# Mutational analysis of a minibinder against a Liquorilactobacillus mali permease

The target was a major facilitator superfamily permease from Liquorilactobacillus mali, possibly a single domain of it.

Target sequence: MEKSTENNSEFRNILNKLDNIIVLSTISQNETISSSIITFKQSKTEDNTLYIMTDSKTNRVRNIRQNGIASLTTWFDEKTGMRISSNNIDSEIIEGNEMLTEIVAHPEIKDLSEDFNNNVVIKLTVHSALIESFQSSPTVTTFS

Starting binder: MTREDILAFLESDDADDDEADRQLKKQLRESIESAESSGAGGTADRLYRAAYVFAAQKQGARAARRRQ

Modelled complex:
Amino acid sequence: MEKSTENNSEFRNILNKLDNIIVLSTISQNETISSSIITFKQSKTEDNTLYIMTDSKTNRVRNIRQNGIASLTTWFDEKTGMRISSNNIDSEIIEGNEMLTEIVAHPEIKDLSEDFNNNVVIKLTVHSALIESFQSSPTVTTFS
Amino acid sequence: MTREDILAFLESDDADDDEADRQLKKQLRESIESAESSGAGGTADRLYRAAYVFAAQKQGARAARRRQ
Repeated sequence: MEKSTENNSEFRNILNKLDNIIVLSTISQNETISSSIITFKQSKTEDNTLYIMTDSKTNRVRNIRQNGIASLTTWFDEKTGMRISSNNIDSEIIEGNEMLTEIVAHPEIKDLSEDFNNNVVIKLTVHSALIESFQSSPTVTTFS
Repeated sequence: MTREDILAFLESDDADDDEADRQLKKQLRESIESAESSGAGGTADRLYRAAYVFAAQKQGARAARRRQ
């Protein structure tokens, strides 16, 4: 049984050491799972918020609009095996004028794309995450 | 900053703008024009506030570079 921890600075420190790439999994109304490899940026102000900018006409966007269900796993550090996964996430689509105001409020989103046309922002709010590595027992971090 | 100043900022082509900055300026400019032409004053107000914050961020970044 993994130990549960609440450590916002630990989560950020680990993500800073990992490639900014996740596998994002979403589910359709037909309960078909869609998994995709996608780039993200961690919010500079909210440790458990991850931003994605992606084409509005993708299955991942359609699925999130319909049910908000998502899960993620990071890539892993090749030396330590360090990686993060979560299936306890709120996901939402931010688009149009609200996307522009979100980008201004969170400038790190600008680094995700130079072309905002036909794109939306996915905001992922992680409520708990599993942290694993080759060398230590899994731990769980939680956010309120 | 006045709304006229904000619009001038959004129309400017500054040396420290990257492509994302240019795109954000363009989209804010277009969205403000659309909101004003359709009488959506509340939407225009929010967009002007966002543009003001963006302008302040650019000014702050320039000040930080000068201190280096």

All structures and effects on binding were computed, not measured, and reflect how a structure prediction model judged each interface.

## Trial 1: p.Glu19Gln + p.Leu28Lys

In the binder's second helix, Glu19 lay against target Glu114 and Leu28 against target Leu100. With these mutations, the predicted hold on the target loosened greatly. No reliable complex emerged, possibly because lysine put a charge against a hydrophobic side chain.

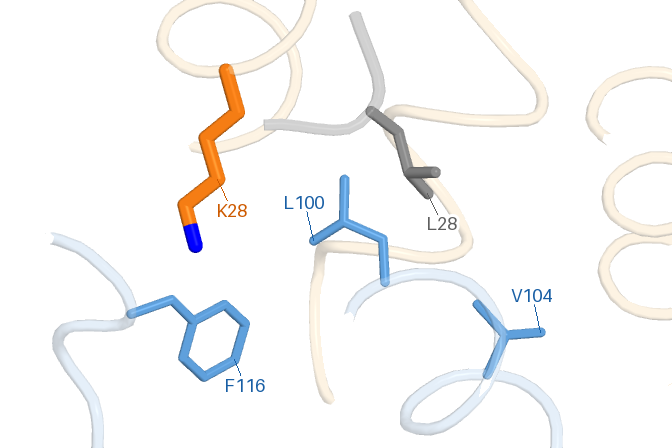
Binder p.Leu28Lys overlaid on the parent's pose near target Leu100, Val104 and Phe116, with the old side chain gray, the new one orange and target residues blue. Dashes in these pictures mark polar contacts in a single prediction; some don't hold up in repeat predictions, and the text doesn't count them.

## Trial 2: p.Gln23Met + p.Ala50Val

Binder Gln23 touched target Phe116, while Ala50, in the third helix, met target Thr101 and Val104. Carrying both mutations, the binder was predicted to be much weaker than the parent. Its placement became uncertain, leaving unclear why greater hydrophobicity did not help.

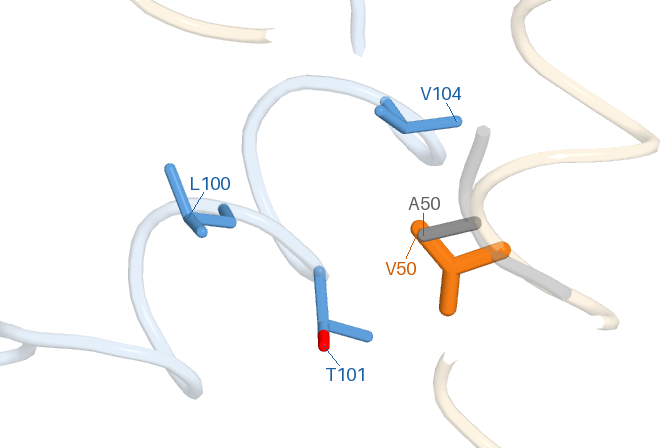
Binder p.Ala50Val near target Leu100, Thr101 and Val104.

## Trial 3: p.Gln27Met + p.Ala50Thr

Binder Gln27 contacted target Leu100 and Phe116 and hydrogen-bonded to Asn117; binder Ala50 faced target Thr101 and Val104. The mutations rendered the binder more potent in the prediction, and this variant became the parent.

Met27 gave up the hydrogen bond but kept both hydrophobic partners, which probably suited its nonpolar chain. Thr50 retained its packing and added a hydrogen bond to target Thr101, which valine could not have made. Binder Leu24 also traded target Phe116 for Leu100. Either mutation could have driven the gain.

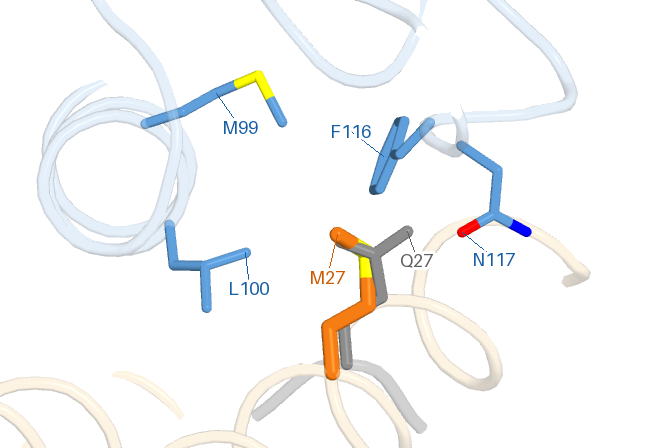
Binder p.Gln27Met near target Leu100, Phe116 and Asn117.

## Trial 4: p.Ser31Ala + p.Asp45Ser

Binder Ser31 hydrogen-bonded to target Asn97, whereas Asp45 had no stable partner. The modelled hold was essentially unchanged, and the parent was retained. Ala31 only grazed target Asn97 and Leu100 and Ser45 stayed off the interface, suggesting that the hydrogen bond contributed little.

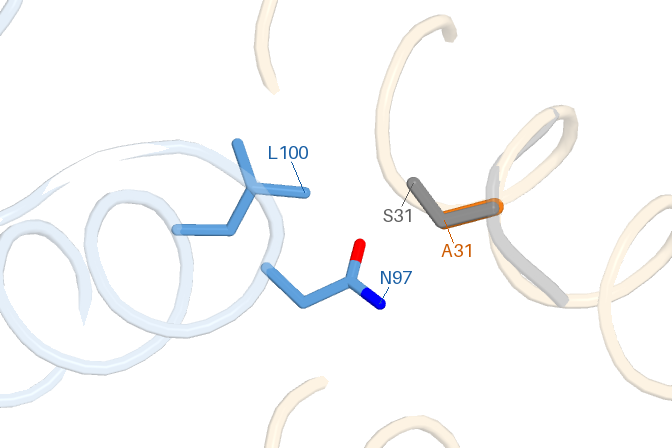
Binder p.Ser31Ala near target Asn97 and Leu100.

## Trial 5: p.Asp21Trp + p.Gln23Arg + p.Thr50Gln

Binder Asp21 formed a salt bridge with target Lys110, Gln23 bonded to the backbone of target Glu114 and Phe116, and Thr50 bonded to target Thr101. The variant was expected to bind far more weakly than the parent. It could not be placed reliably, perhaps because it lost the charge pair and enlarged every mutated side chain.

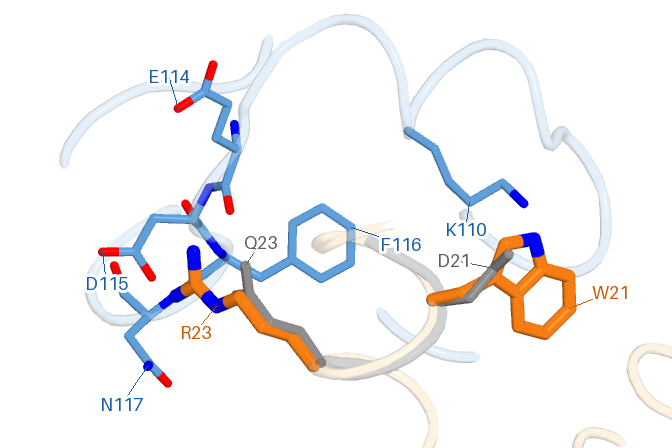
Binder p.Gln23Arg + p.Asp21Trp overlaid on the parent's pose near target Lys110, Glu114, Asp115 and Phe116.

## Trial 6: p.Gln23Ser + p.Thr43Glu

Binder Gln23 lay along the target's Glu114–Phe116 loop, and Thr43, in the third helix, brushed target Asn97. The mutations made the binder much more potent in the model, and both were carried forward.

Ser23 hydrogen-bonded to target Asp115 and the Phe116 backbone, Glu43 bonded to target Asn97, and binder Leu24 regained contact with target Phe116. A short hydroxyl side chain plausibly fitted close to the loop while the longer glutamate reached across to its partner, although their contributions were not separated.

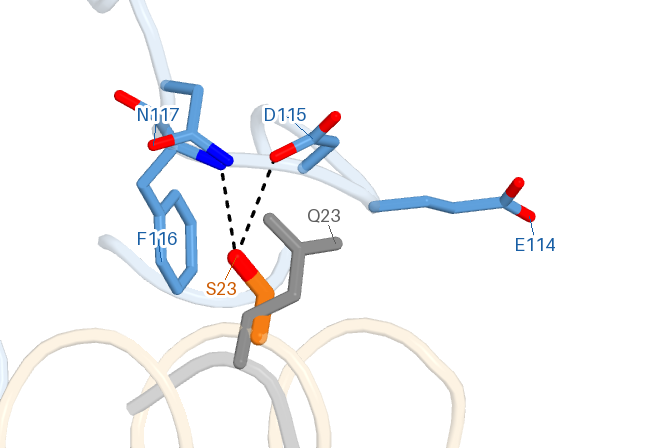
Binder p.Gln23Ser near target Glu114, Asp115 and Phe116.

## Trial 7: p.Lys26Arg + p.Glu36Asp + p.Ala61Glu

Binder Lys26 skimmed target Asn117; Glu36 and Ala61 made no lasting contact. The predicted hold stayed about the same, so the parent was kept. Arg26 formed a salt bridge with target Asp115, and the other positions remained unengaged. Competition from water may have limited the value of the new charge pair.

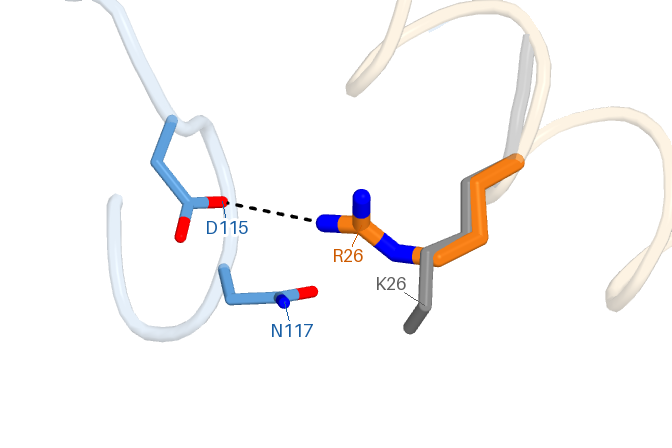
Binder p.Lys26Arg near target Asp115 and Asn117.

## Trial 8: p.Ser31Trp + p.Leu47Tyr

Binder Ser31 and Leu47 both met target Asn97, through a hydrogen bond and packing, respectively. Carrying the two aromatics, the binder was predicted to be far weaker. No dependable pose was found, suggesting too little room for both rings at this end of the target helix.

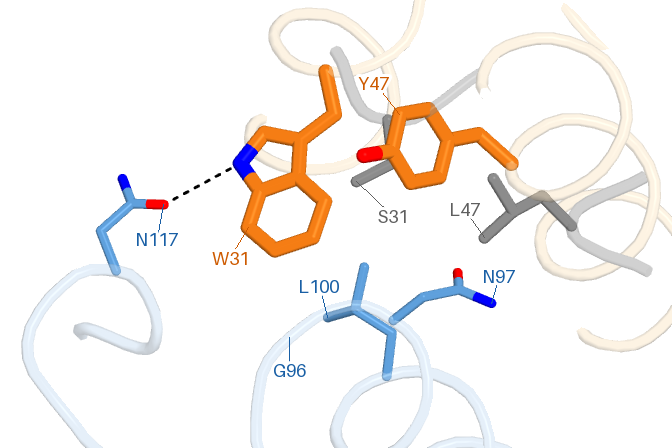
Binder p.Ser31Trp + p.Leu47Tyr near target Gly96, Asn97 and Leu100.

## Trial 9: p.Ala8Glu + p.Glu11Gln

Ala8 and Glu11, in the binder's first helix, had no steady contact with the target. The mutations left computed potency about level and were not kept. Neither new residue engaged the target, which probably explained the result, although binder Leu24 and Glu43 lost packing against target Ile103 and Asn97, respectively.

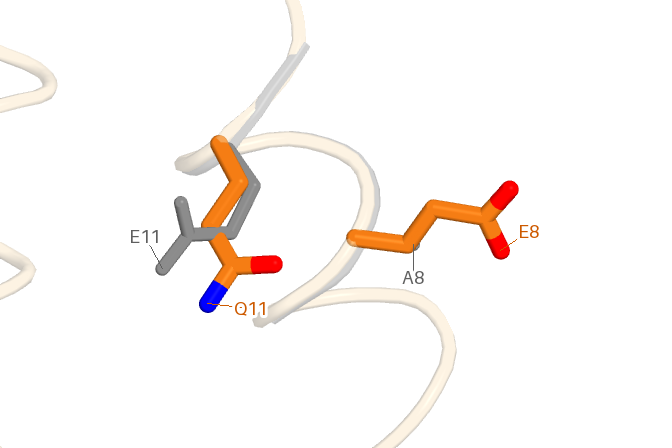
Binder p.Ala8Glu + p.Glu11Gln, with no target residue close enough to draw.

## Trial 10: p.Asp21Glu + p.Ser23Ala + p.Glu43Ile

Binder Asp21 paired with target Lys110, Ser23 with target Asp115 and Phe116, and Glu43 with target Asn97. With these changes, the modelled hold loosened sharply. The complex was no longer well defined. Position 21 kept its charge, so removal of the hydrogen-bonding groups at 23 and 43 was a likelier cause, though the longer acid may also have fitted poorly.

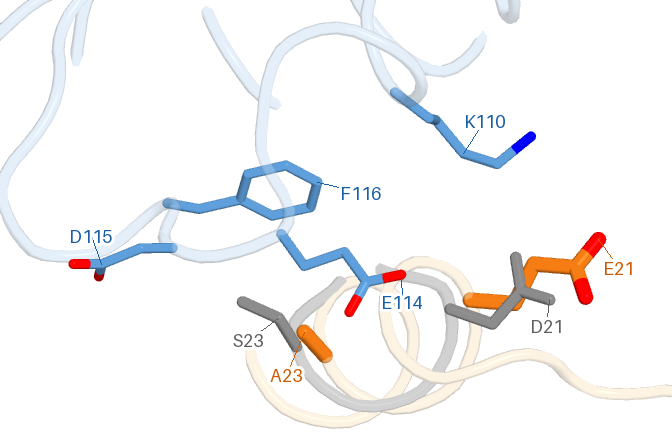
Binder p.Ser23Ala + p.Asp21Glu near target Lys110, Asp115 and Phe116.

## Trial 11: p.Ser23Ile + p.Leu24Tyr

Binder Ser23 bonded to the target loop, and Leu24 nestled among target Leu100, Ile103, Val104 and Phe116. The variant was expected to be a much weaker binder than the parent. It had no credible pose; isoleucine lacked serine's hydroxyl, and tyrosine may have overfilled the hydrophobic patch.

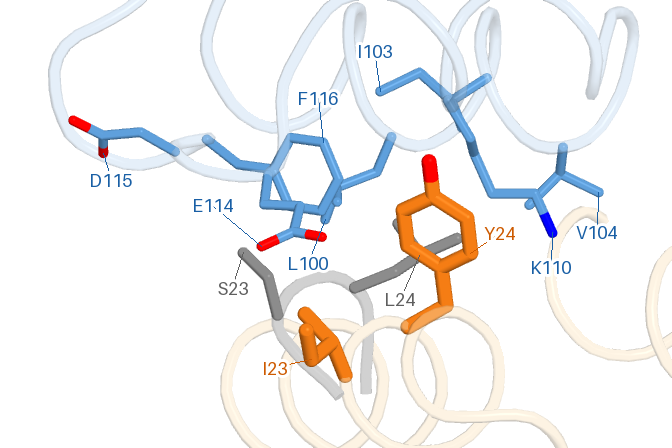
Binder p.Leu24Tyr + p.Ser23Ile near target Leu100, Ile103, Val104, Asp115 and Phe116.

## Trial 12: p.Asp18Ser + p.Glu19Gly + p.Lys26Arg

Binder Asp18, in the loop before the second helix, had no stable partner; Glu19 rested against target Glu114, and Lys26 grazed target Asn117. The mutations raised predicted potency, and the variant became the parent.

Ser18 lightly touched target Glu114, while the Gly19 backbone hydrogen-bonded to it. Arg26 again paired with target Asp115. Binder Ser23 gained packing against target Asp115, and Leu24 lost it against target Phe116. Because the arginine had brought no evident gain in trial 7, removing acids near the acidic target loop was the likelier explanation, perhaps aided by glycine's small size.

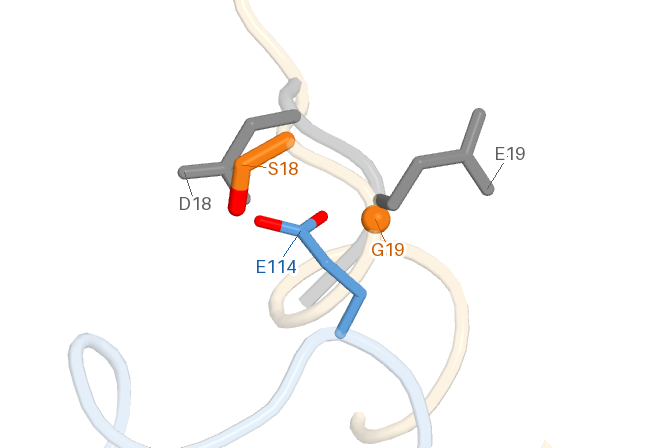
Binder p.Glu19Gly + p.Asp18Ser near target Glu114.

## Trial 13: p.Ala20Ser + p.Ser31Arg

Binder Ala20 sat against target Lys110 and Phe116 and shared a backbone hydrogen bond with Glu114; binder Ser31 bonded to target Asn97. The predicted hold loosened markedly.

Ser20 kept its packing but lost the backbone bond. Arg31 still bonded to target Asn97 and also touched Gly96. Binder Ser23 lost its packing on the loop and Leu24 slipped off target Ile103, suggesting that the larger residues disturbed the central fit.

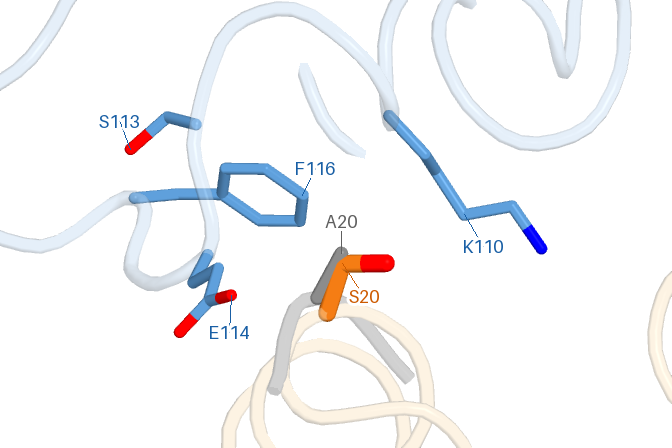
Binder p.Ala20Ser near target Lys110, Glu114 and Phe116.

## Trial 14: p.Ala20His + p.Leu28Val + p.Leu47Glu

Binder Ala20 abutted target Lys110, Glu114 and Phe116, while Leu28 and Leu47 contacted target Leu100 and Asn97, respectively. This variant was predicted to bind far more weakly than the parent. Its position was unresolved. Histidine may have crowded the loop, while both leucine replacements reduced the hydrophobic surface available for packing.

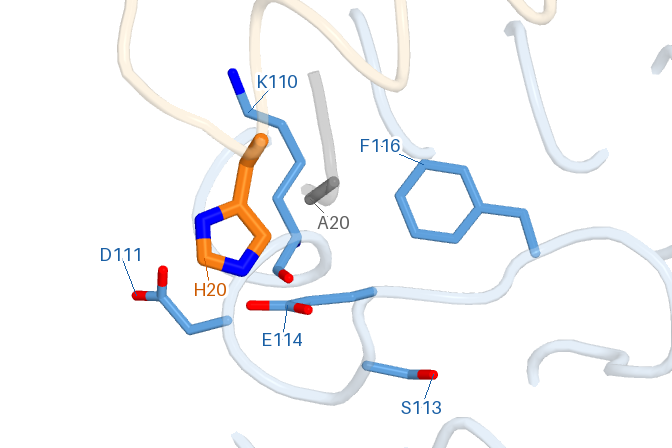
Binder p.Ala20His near target Lys110, Glu114 and Phe116.

## Trial 15: p.Leu24Lys + p.Met27Trp

Binder Leu24 covered target Leu100, Ile103 and Val104, and Met27 spanned target Leu100 and Phe116. The mutations rendered the binder much less potent in the model. No reliable arrangement emerged, consistent with a charge and a bulky ring disrupting the hydrophobic center.

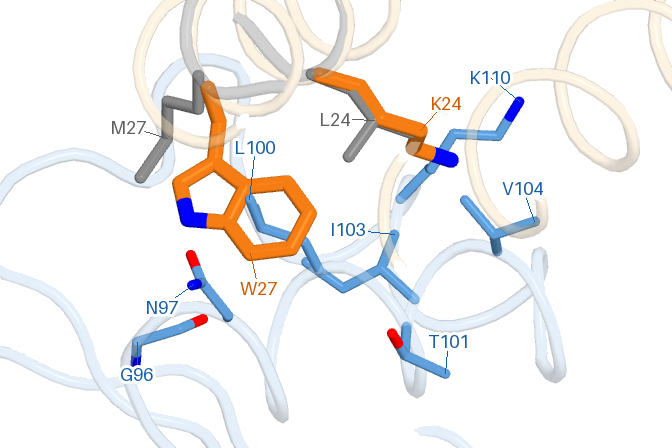
Binder p.Leu24Lys + p.Met27Trp overlaid on the parent's pose near target Leu100, Ile103 and Val104.

## Trial 16: p.Asp21Thr + p.Glu43Arg + p.Phe54Leu

Binder Asp21 paired with target Lys110, Glu43 bonded to target Asn97 near the like-charged Glu98, and Phe54 contacted target Val104. The computed hold became much looser.

Thr21 and Arg43 only brushed their former partners. Leu54 still met target Val104, but binder Leu24 shifted from that residue toward target Lys110 and Phe116. Losing polar anchors at both ends of the site probably contributed.

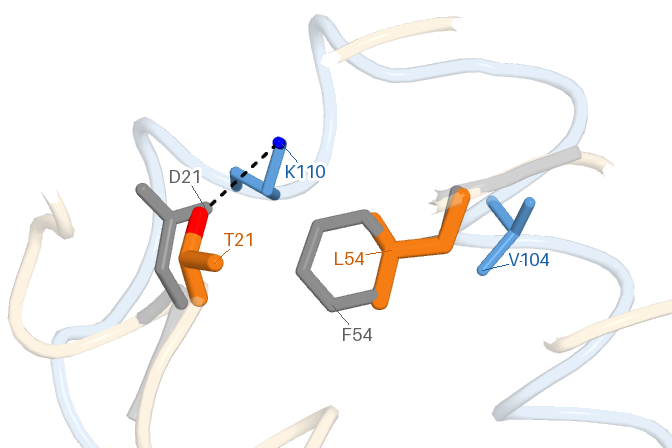
Binder p.Phe54Leu + p.Asp21Thr near target Val104 and Lys110.

## Trial 17: p.Glu43Lys + p.Leu47Tyr

Binder Glu43 hydrogen-bonded to target Asn97, and Leu47 lay against it. Carrying these mutations, the binder was expected to be much weaker than the parent.

Tyr47 bonded to target Asn97, but Lys43 found no stable partner, despite the nearby target Glu98. Binder Ser23 and Thr50 lost packing against target Asp115 and Thr101, respectively. As in trial 16, reversing the charge apparently did not make up for the lost glutamate bond, and the ring may have added crowding.

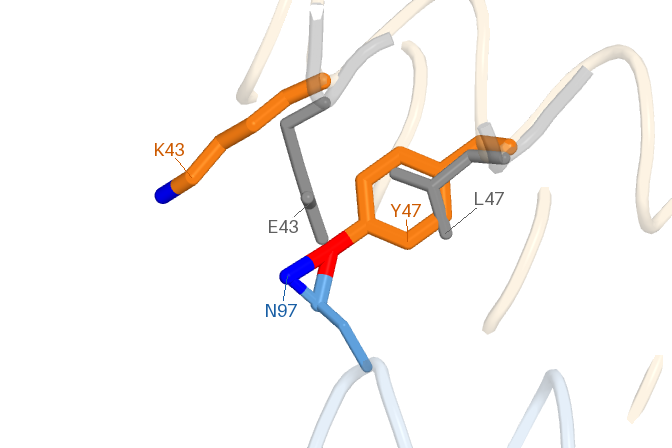
Binder p.Leu47Tyr + p.Glu43Lys near target Asn97.

## Trial 18: p.Gly19His + p.Ser23Met + p.Gln57Leu

Binder Gly19 hydrogen-bonded to target Glu114, Ser23 to target Asp115 and Phe116, and Gln57 to the backbone of target Val104. The mutations greatly lowered predicted potency.

His19 bonded to the target's Glu114 backbone, but Met23 and Leu57 offered only packing. Binder Arg26 lost its salt bridge, and Ala20 lost contact with target Phe116. Nonpolar contact was probably a poor substitute for the hydrogen bonds.

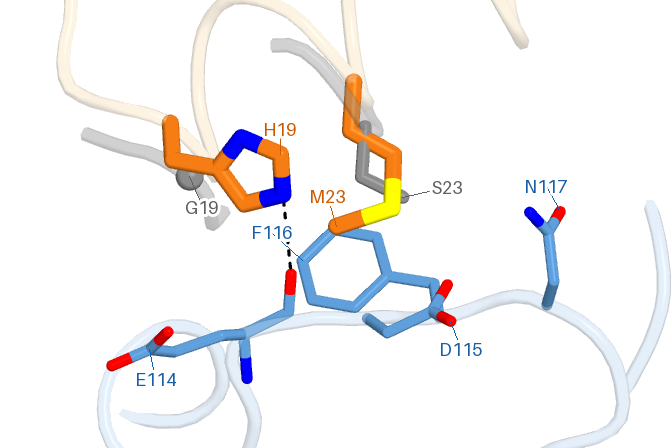
Binder p.Ser23Met + p.Gly19His near target Glu114, Asp115 and Phe116.

## Trial 19: p.Met27Phe + p.Phe54Asn

Binder Met27 touched target Leu100 and Phe116, and Phe54 rested on target Val104. With these mutations, the modelled hold loosened severely. The binder could not be positioned with confidence. A rigid ring may have fitted worse than flexible methionine, and asparagine was a poor chemical match for valine.

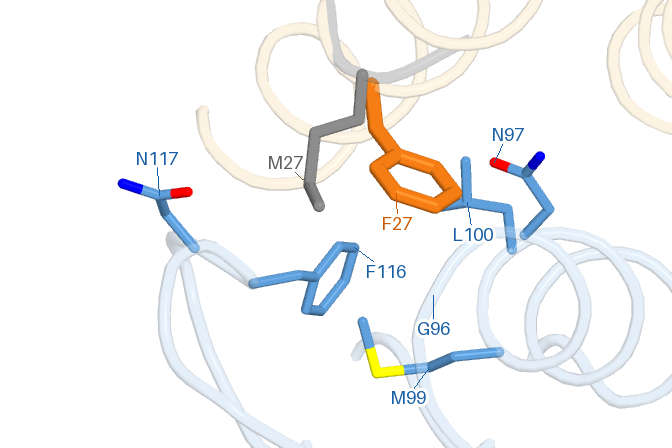
Binder p.Met27Phe overlaid on the parent's pose near target Leu100, Phe116 and Asn117.

## Final design and target preferences

The best design came from trial 12 and carried p.Asp18Ser + p.Glu19Gly + p.Gln23Ser + p.Lys26Arg + p.Gln27Met + p.Thr43Glu + p.Ala50Thr. Its interface was modelled confidently, and it was predicted to bind far better than the starting binder.

Final binder: MTREDILAFLESDDADDSGADRSLKRMLRESIESAESSGAGGEADRLYRTAYVFAAQKQGARAARRRQ

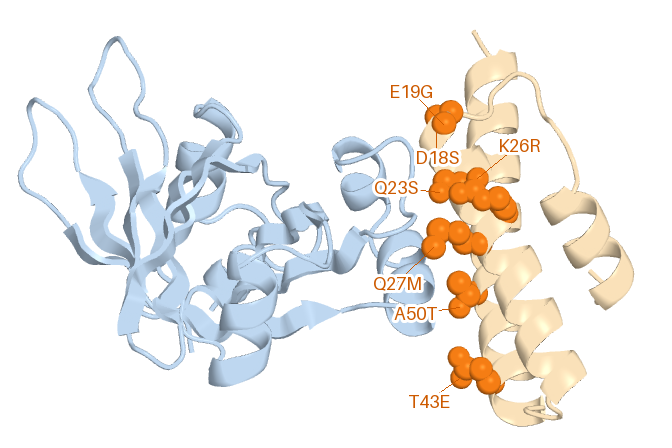
The final complex, with the target pale blue, the binder pale orange and side chains differing from the start as orange spheres.

Because mutations were always combined, preferences at individual positions remained inferences. Over the target's Leu100, Ile103, Val104 and Phe116, the predictions favored hydrophobic binder residues: Leu24, Met27, Leu28, Val53 and Phe54. Along the target's Glu114–Phe116 loop, they favored small residues (Gly19, Ala20 and hydroxyl-bearing Ser23) and no acids at binder positions 18 and 19.

Polar partners completed the favored interface: binder Asp21 for target Lys110, Glu43 for target Asn97, Thr50 for target Thr101 and Gln57 for the target's Val104 backbone. Binder Leu47 supplied packing against target Asn97, position 31 tolerated serine or alanine, and the Arg26 salt bridge had no clear benefit of its own.

The predictions disfavored variants with lysine at binder positions 24 or 28, aromatics at 20, 24, 27, 31 or 47, a bulky or nonpolar replacement for Ser23, or a positive charge at 43.